Biochemist: What surface does this minibinder cover on its target, the nattectin-like galactose-specific lectin from Syngnathidae?

Target: MAFVPRLLVLLYGFAGLLTGARSFYFTHWKKIAVNNCPYGWTQLNSKCYIYQSDPRIFADAEDVCNIIGGNLVSIRDDLENTFVLELALEGGNDGEYWIGYNDNLEPDTFIWTDGTMPGFENYKTSTIVPEPNSANGNCVEVDDDDGEWQTESCMDSNPYVCIRDVFMKMSR

Starting binder: SPIEEAERYFDLAEREALLILRGTSDKERVRRFLRYAKKIRSLFRETPDDDLETKARLWQMLRAALARLRRAMQAQAEREAQ

Structure prediction before any mutation:
């Protein structure tokens, strides 16, 4: 889709008119995307993700993710953080959503529920209320305005994102 | 009109997604994309619910913009994995 190679026209319009299908630009985008995930999940590299719109407290959200074969999402870098944010926005998220980061087992020691080693963090940078702030809670939510993280009470209800491995098992 | 305004933000968002597709993302490029997508979302929310045609068009534009970012990020992830 990105490029209509032979015409100086809007890609959308000519893709639909000229080929009876998506333009070369859109068609190439689709062919590159190989889905090794369960139906309804969206792939990035070796991982699958799904947004869940029904708000739940942190523990219940983790339980639902476990039931459908995954965990609350773990995030390893800026690219993954933005990808998860995009999924939440496309799912209709309006506000915050849970990720699997929390310090429930040991205060001030944050871990991912899926066992991913901590490393990457994307907390809000406010000089008034520094994050993470365990006084605000022991669970981490993401603000869908900017993809930045903050602590919140694990008893608040949020939509959430689950993660799992692709069908082909990958070493952790 | 809200549709014309949304079209301008969509064009800007699409440009950012194309730059991510063809190169490397950076935080500022992603932030600009999100700012533009947020404007389309605001236009959708501000449109009365009984104006079904306008709301549907705005929603489709927002989803199309978000799909572009998703595809660009998937392509970038594939390049980095190789």
């Amino acid at each position: 889709m990105a490029f209509v190679p032979r015409l100086l026209v809007l890609l959308y319009g000519f893709a639909g008119l000229l080929t009876g299908a998506r333009s070369f630009y859109f068609t190439h985008w689709k062919k590159i995307a190989v889905n090794n995930c369960p139906y309804g999940w969206t792939q990035l590299n070796s991982k699958c993700y799904i947004y869940q719109s029904d708000p739940r407290i942190f523990a219940d959200a983790e339980d639902v993710c476990n039931i459908i074969g995954g965990n609350l999402v773990s995030i390893r870098d800026d690219l993954e953080n933005t990808f998860v944010l995009e999924l939440a926005l496309e799912g209709g998220n309006d506000g915050e959503y849970w990720i699997g980061y929390n310090d429930n087992l040991e205060p001030d020691t944050f871990i991912w529920t899926d066992g991913t080693m901590p490393g990457f963090e994307n907390y809000k940078t406010s000089t008034i209320v520094p994050e993470p702030n365990s006084a605000n809670g022991n669970c981490v939510e993401v603000d869908d305005d900017d993809g930045e993280w903050q602590t919140e009470s694990c008893m608040d209800s949020n939509p959430y994102v689950c993660i799992r491995d692709v069908f082909m098992k990958m070493s952790r | 009109s809200p549709i014309e305004e949304a079209e301008r933000y969509f064009d800007l968002a699409e440009r950012e997604a194309l730059l991510i597709l063809r190169g490397t993302s950076d935080k500022e490029r992603v932030r600009r994309f999100l700012r533009y997508a947020k404007k389309i979302r605001s236009l959708f929310r501000e449109t009365p619910d009984d104006d079904l045609e306008t709301k549907a068009r705005l929603w489709q534009m927002l989803r199309a913009a978000l799909a572009r970012l998703r595809r660009a990020m998937q392509a970038q992830a594939e390049r980095e994995a190789q």

Structural biologist: It covers an acidic helix with exposed hydrophobic side chains, from target Asp78 to Glu90, and nearby loops carrying Asp94, Asp144 and Asp145. The binder's second and third helices make most of the contacts. All the structures and outcomes we discuss are computed, not measured.

Biochemist: Each trial is compared with the parent, the best design so far. What does L21V+R45T do?

Structural biologist: It is predicted to weaken binding greatly. In the parent, first-helix Leu21 rests against target Trp29, and second-helix Arg45 forms a salt bridge with target Asp94. The variant cannot be placed reliably. Valine is shorter and threonine uncharged, so either edit could be responsible.

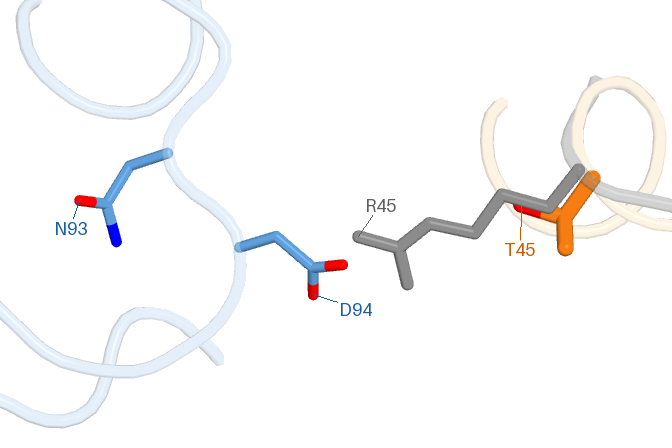
R45T overlaid on the parent's pose near target Asn93 and Asp94, with the old side chain gray, the new one orange and target residues blue. The close-ups each come from a single predicted structure, whose polar contacts are dashed; the text goes by what most predictions agree on, which may be fewer bonds.

Biochemist: What about R68K+R70L?

Structural biologist: That pair underperforms badly in silico. On the binder's third helix, Arg68 only grazes the target, whereas Arg70 lies against target Phe83 and bridges to Glu86 and Glu90. No dependable pose emerges, but losing those bridges seems the likelier cause.

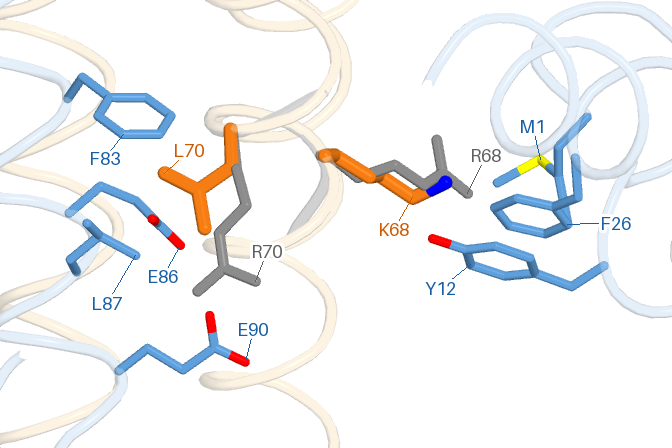
R68K+R70L overlaid on the parent's pose, with target Phe26, Phe83, Glu86 and Glu90.

Biochemist: And R45K+M73L?

Structural biologist: The modelled interface improves greatly, and this becomes the parent. Lys45 keeps the bridge to target Asp94. On the third helix, Met73 touches target Leu79, Thr82 and Phe83, while Leu73 keeps the latter two. Less flexible leucine may settle there more readily, but the contacts don't explain the gain, and neither edit is isolated.

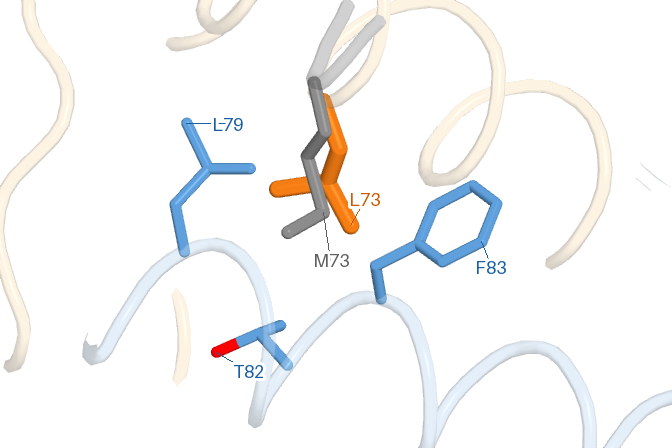
M73L beside target Leu79, Thr82 and Phe83.

Biochemist: How does W59K+L73S fare?

Structural biologist: It is predicted to be strongly deleterious, with no trustworthy pose. Third-helix Trp59 only brushes target Glu90 and Gly92. Small, polar serine probably cannot replace leucine against target Thr82 and Phe83, though losing the tryptophan may also matter.

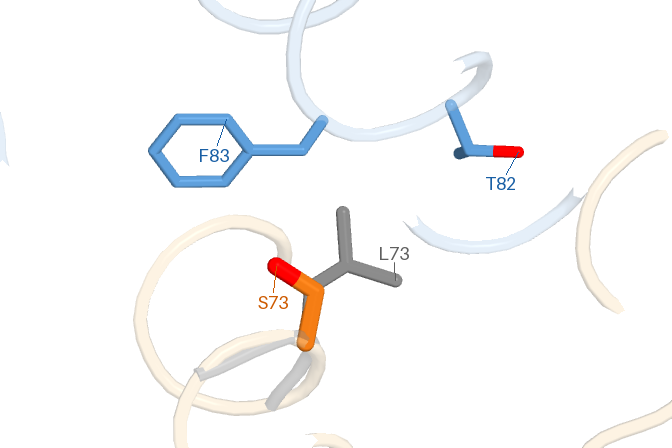
L73S overlaid on the parent's pose near target Thr82 and Phe83.

Biochemist: What happens with K27P+T54V?

Structural biologist: Predicted binding weakens sharply, and the binder's placement becomes uncertain. Second-helix Lys27 pairs with target Asp78, while third-helix Thr54 has no consistent partner. Proline removes the charge and may also disturb the helix.

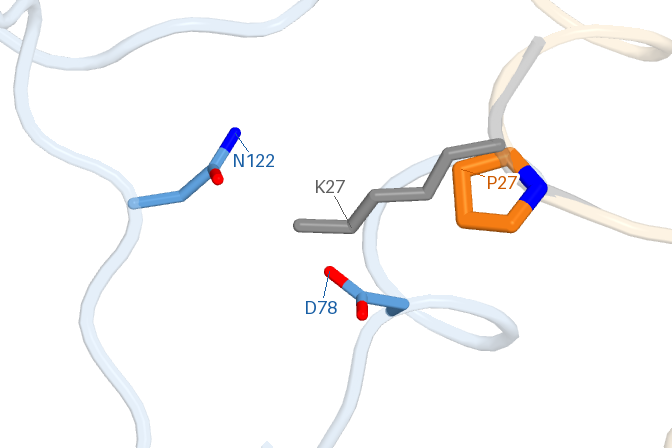
K27P overlaid on the parent's pose near target Asp78 and Asn122.

Biochemist: And with R70Q+Q74R?

Structural biologist: The modelled interface deteriorates severely, leaving no reliable pose. Glutamine cannot reproduce Arg70's salt bridges. A helical turn away, binder Gln74 hydrogen-bonds to the backbone of target Gln43 and touches Phe83, an arrangement that longer arginine may not fit.

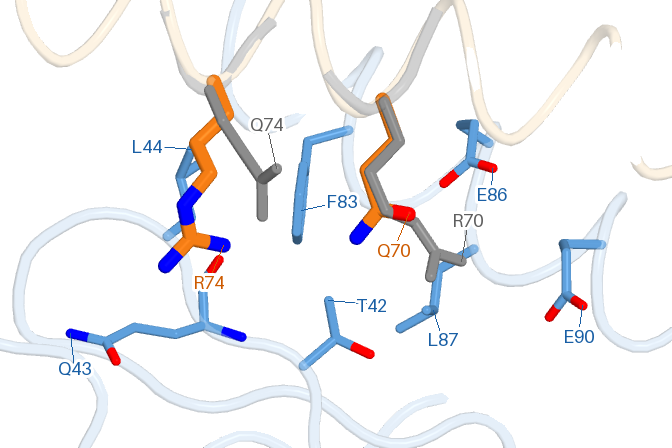
R70Q+Q74R overlaid on the parent's pose near target Gln43, Phe83, Glu86 and Glu90.

Biochemist: What does L34R+L66I give?

Structural biologist: It underperforms heavily in silico, and its contacts are uncertain. Second-helix Leu34 sits on target Leu85, and third-helix Leu66 lies across target Glu86, Leu89 and Glu90. Arginine would bring charge to a hydrophobic contact, and isoleucine branches closer to the backbone; either might spoil the fit.

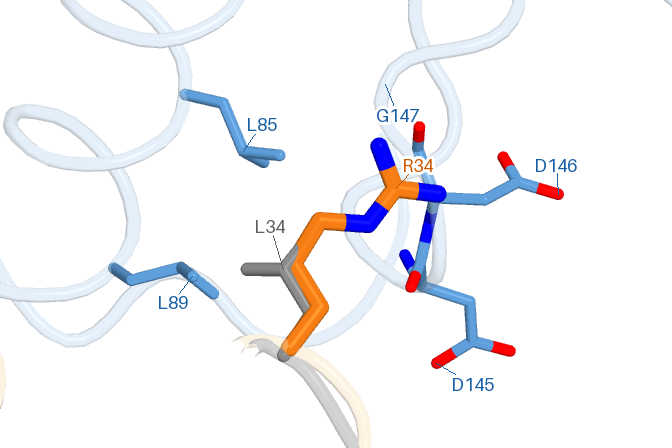
L34R overlaid on the parent's pose near target Leu85, Leu89 and Asp146.

Biochemist: How about R63K+L69R+L73V?

Structural biologist: Together they are predicted to be highly deleterious. Along the third helix, Arg63's bridge to target Glu90 dwindles to a glancing lysine contact. Arg69 adds a bridge to target Glu86, which Leu69 simply leans on, and Val73 trades target Thr82 for Leu79. The binder shifts, and its Arg70, Gln74 and Gln76 lose packing, which may outweigh the new bridge.

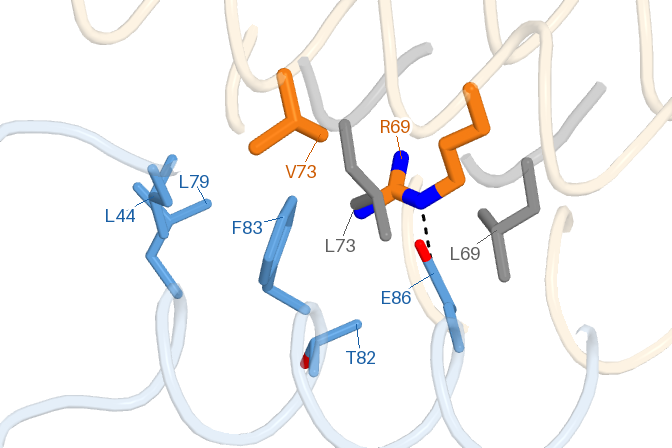
L69R+L73V with target Leu79, Thr82, Phe83 and Glu86.

Biochemist: And L34M+W59M+L73T?

Structural biologist: This trial is predicted to weaken binding substantially. Met34 reaches target Leu89 as well as Leu85, but Met59 has no steady partner, and binder Arg63 loses its bridge to target Glu90. Thr73 gains target Leu79 while giving up Phe83. Serine, valine and threonine at 73 all appear in losing combinations, suggesting a need for a longer hydrophobic side chain.

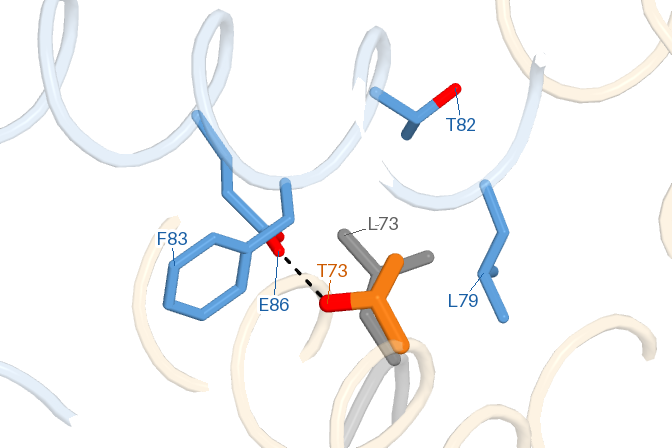
L73T with target Leu79, Thr82, Phe83 and Glu86.

Biochemist: What comes of R63D+R70K?

Structural biologist: The modelled interface deteriorates drastically, with no convincing placement. Both parent arginines bridge to target Glu90, which Asp63 would probably repel. Lys70 keeps the charge but lacks arginine's broad hydrogen-bonding group; its share of the loss is unclear.

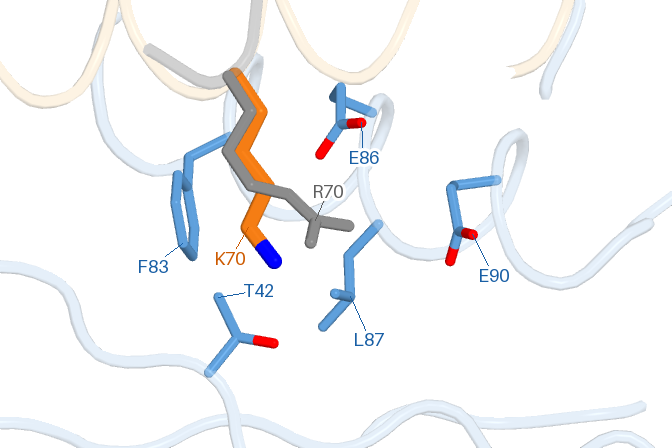
R70K overlaid on the parent's pose near target Phe83, Glu86 and Glu90.

Biochemist: What about L66P+L69G?

Structural biologist: It is predicted to be very deleterious. Both leucines rest against target Glu86, and Leu66 also covers target Leu89 and Glu90. There is no secure pose to inspect, but proline and glycine probably remove packing and destabilize the third helix.

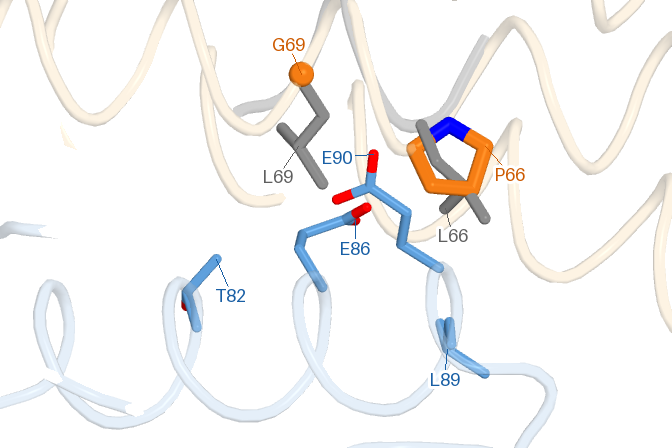
L66P+L69G overlaid on the parent's pose near target Glu86, Leu89 and Glu90.

Biochemist: How does K27R+R70N+Q76N compare?

Structural biologist: It underperforms by a wide margin in silico and cannot be positioned with confidence. Arg27 could in principle still pair with target Asp78. However, Asn70 is short and neutral, a poor match for the target's glutamates, and shortening third-helix Gln76 may cost its contact with target Leu79.

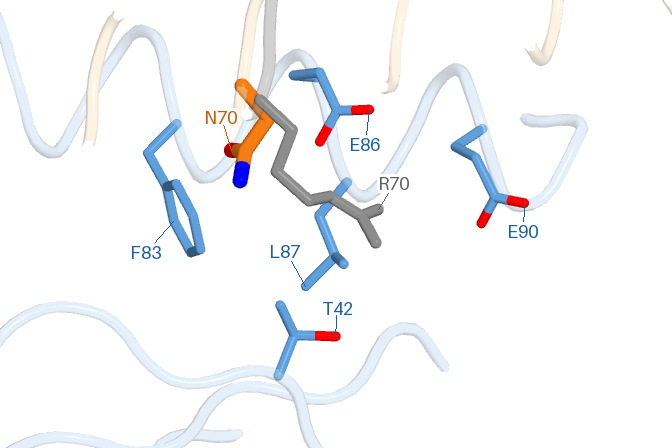
R70N overlaid on the parent's pose near target Thr42, Glu86 and Glu90.

Biochemist: And R41V+E78D?

Structural biologist: Binding is predicted to weaken greatly, with the pose unresolved. Second-helix Arg41 bridges to target Asp144 and Asp145 and hydrogen-bonds to the backbone of Asn93. Valine's side chain can do neither. Binder Glu78 only skims target Asn45, so R41V is the likelier cause.

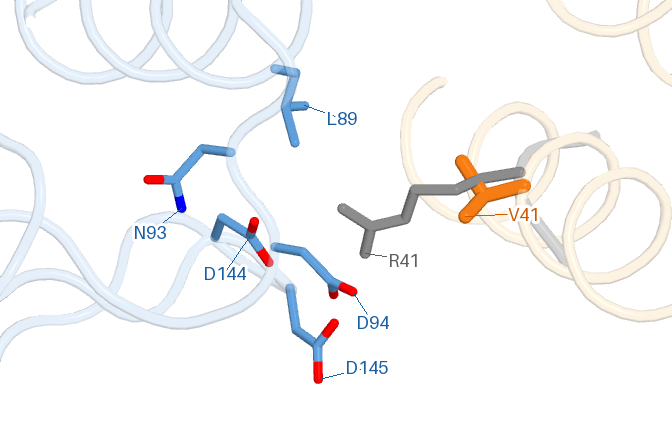
R41V overlaid on the parent's pose near target Asn93, Asp144 and Asp145.

Biochemist: What does K27Y+W59K+R70E do?

Structural biologist: The combination is predicted to be severely deleterious, and no credible pose emerges. Besides replacing the lightly engaged Trp59, it removes the charge facing target Asp78 and reverses the one facing Glu86 and Glu90, where repulsion plausibly contributes.

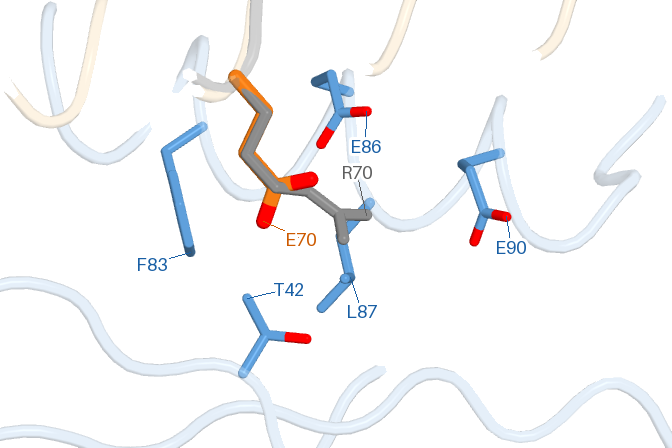
R70E overlaid on the parent's pose near target Phe83, Glu86 and Glu90.

Biochemist: How about L34F+Q74L?

Structural biologist: It outperforms the parent in silico, so both edits carry forward. Phe34 keeps leucine's contact with target Leu85 and adds Thr82 and Asp146. Leu74 exchanges glutamine's contacts with target Gln43 and Phe83 for packing against Leu79. The pose shifts: binder Lys38 gains a bridge to target Asp146, while binder Arg41 loses its hydrogen bond to target Asn93. Better hydrophobic coverage may explain the gain, though neither edit is tested alone.

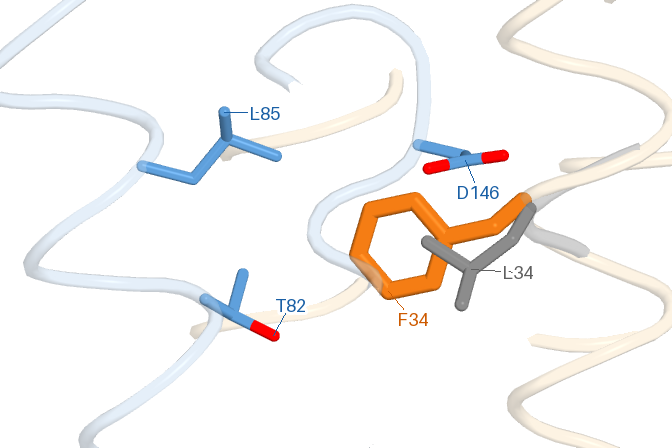
L34F with target Thr82, Leu85 and Asp146, the old binder overlaid on the new pose.

Biochemist: And Q60D+L62F+R63K?

Structural biologist: This set is predicted to strengthen binding and becomes the parent. On the third helix, neither Gln60 nor Asp60 steadily touches the target. Phe62 just reaches target Leu89, where Leu62 has no stable contact, and Lys63 preserves arginine's packing and bridge with target Glu90. The binder shifts, bringing its Phe34 and Lys38 onto target Leu89 while Phe34 leaves target Asp146. That repositioning may be what helps. R63K also occurs in an earlier losing trial, so lysine alone cannot take the credit.

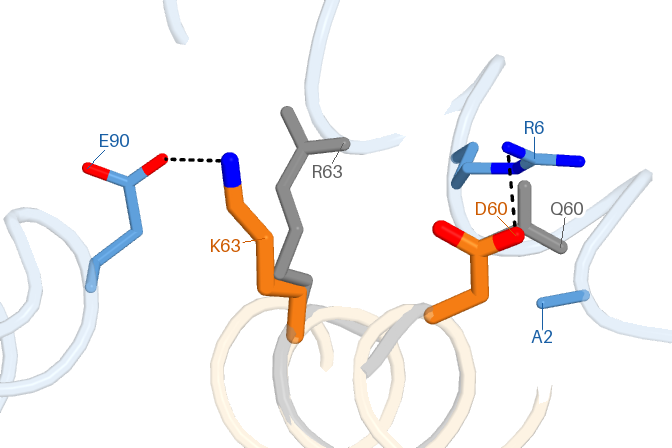
Q60D+R63K with target Ala2, Arg6 and Glu90, the old binder overlaid on the new pose.

Biochemist: What happens with R70D+E80G?

Structural biologist: The modelled interface deteriorates sharply, leaving no dependable pose. In this parent, Arg70 touches target Thr42 and bridges to Glu86, which aspartate would probably repel. Binder Glu80 hardly meets target Leu79, although glycine could loosen the helix end.

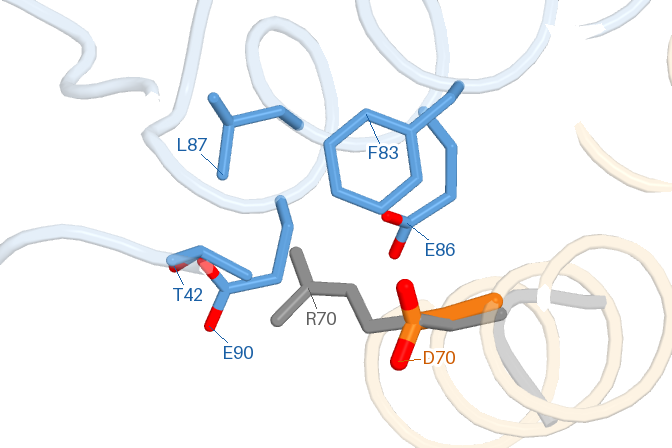
R70D overlaid on the parent's pose near target Thr42, Glu86 and Glu90.

Biochemist: Which design is best overall?

Structural biologist: The one carrying L34F+R45K+Q60D+L62F+R63K+M73L+Q74L. It far outperforms the start in silico, with a confidently predicted interface.

Its sequence is: SPIEEAERYFDLAEREALLILRGTSDKERVRRFFRYAKKIRSLFKETPDDDLETKARLWDMFKAALARLRRALLAQAEREAQ

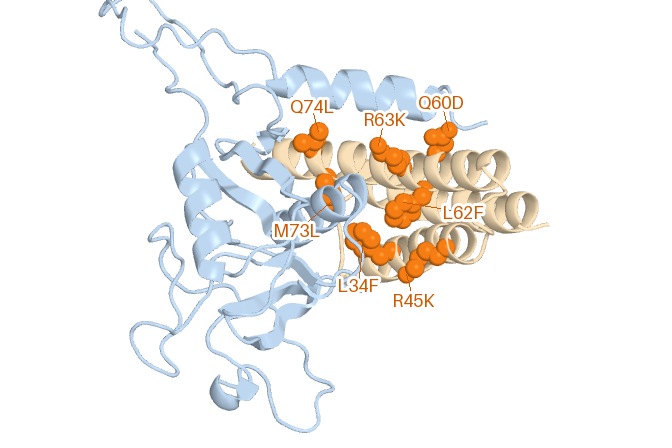
The final complex, with the target pale blue, the binder pale orange and side chains that differ from the start as orange spheres.

Biochemist: So what does this target want from a binder?

Structural biologist: The predictions favor a hydrophobic center bordered by positive charges, though combined edits make each position's preference an inference. In the center, binder Phe34 covers target Thr82, Leu85 and Leu89, and binder Leu73 covers target Leu79, Thr82 and Phe83. The binder's Val30, Leu66 and Leu69 extend that packing.

Around it, long basic side chains meet the target's acids: binder Lys27 pairs with Asp78, Lys38 with Asp144 and Asp145, Arg41 with Asp94 and Asp144, Lys45 with Asp94, Lys63 with Glu90, and Arg70 with Glu86. Lysine can serve at 45 and 63, whereas every variant replacing Arg70 fares far worse, even the one with lysine.

The predictions disfavor removing or reversing those charges, putting charge at 34, shrinking the side chain at 73, and introducing proline or glycine into the contacting helices.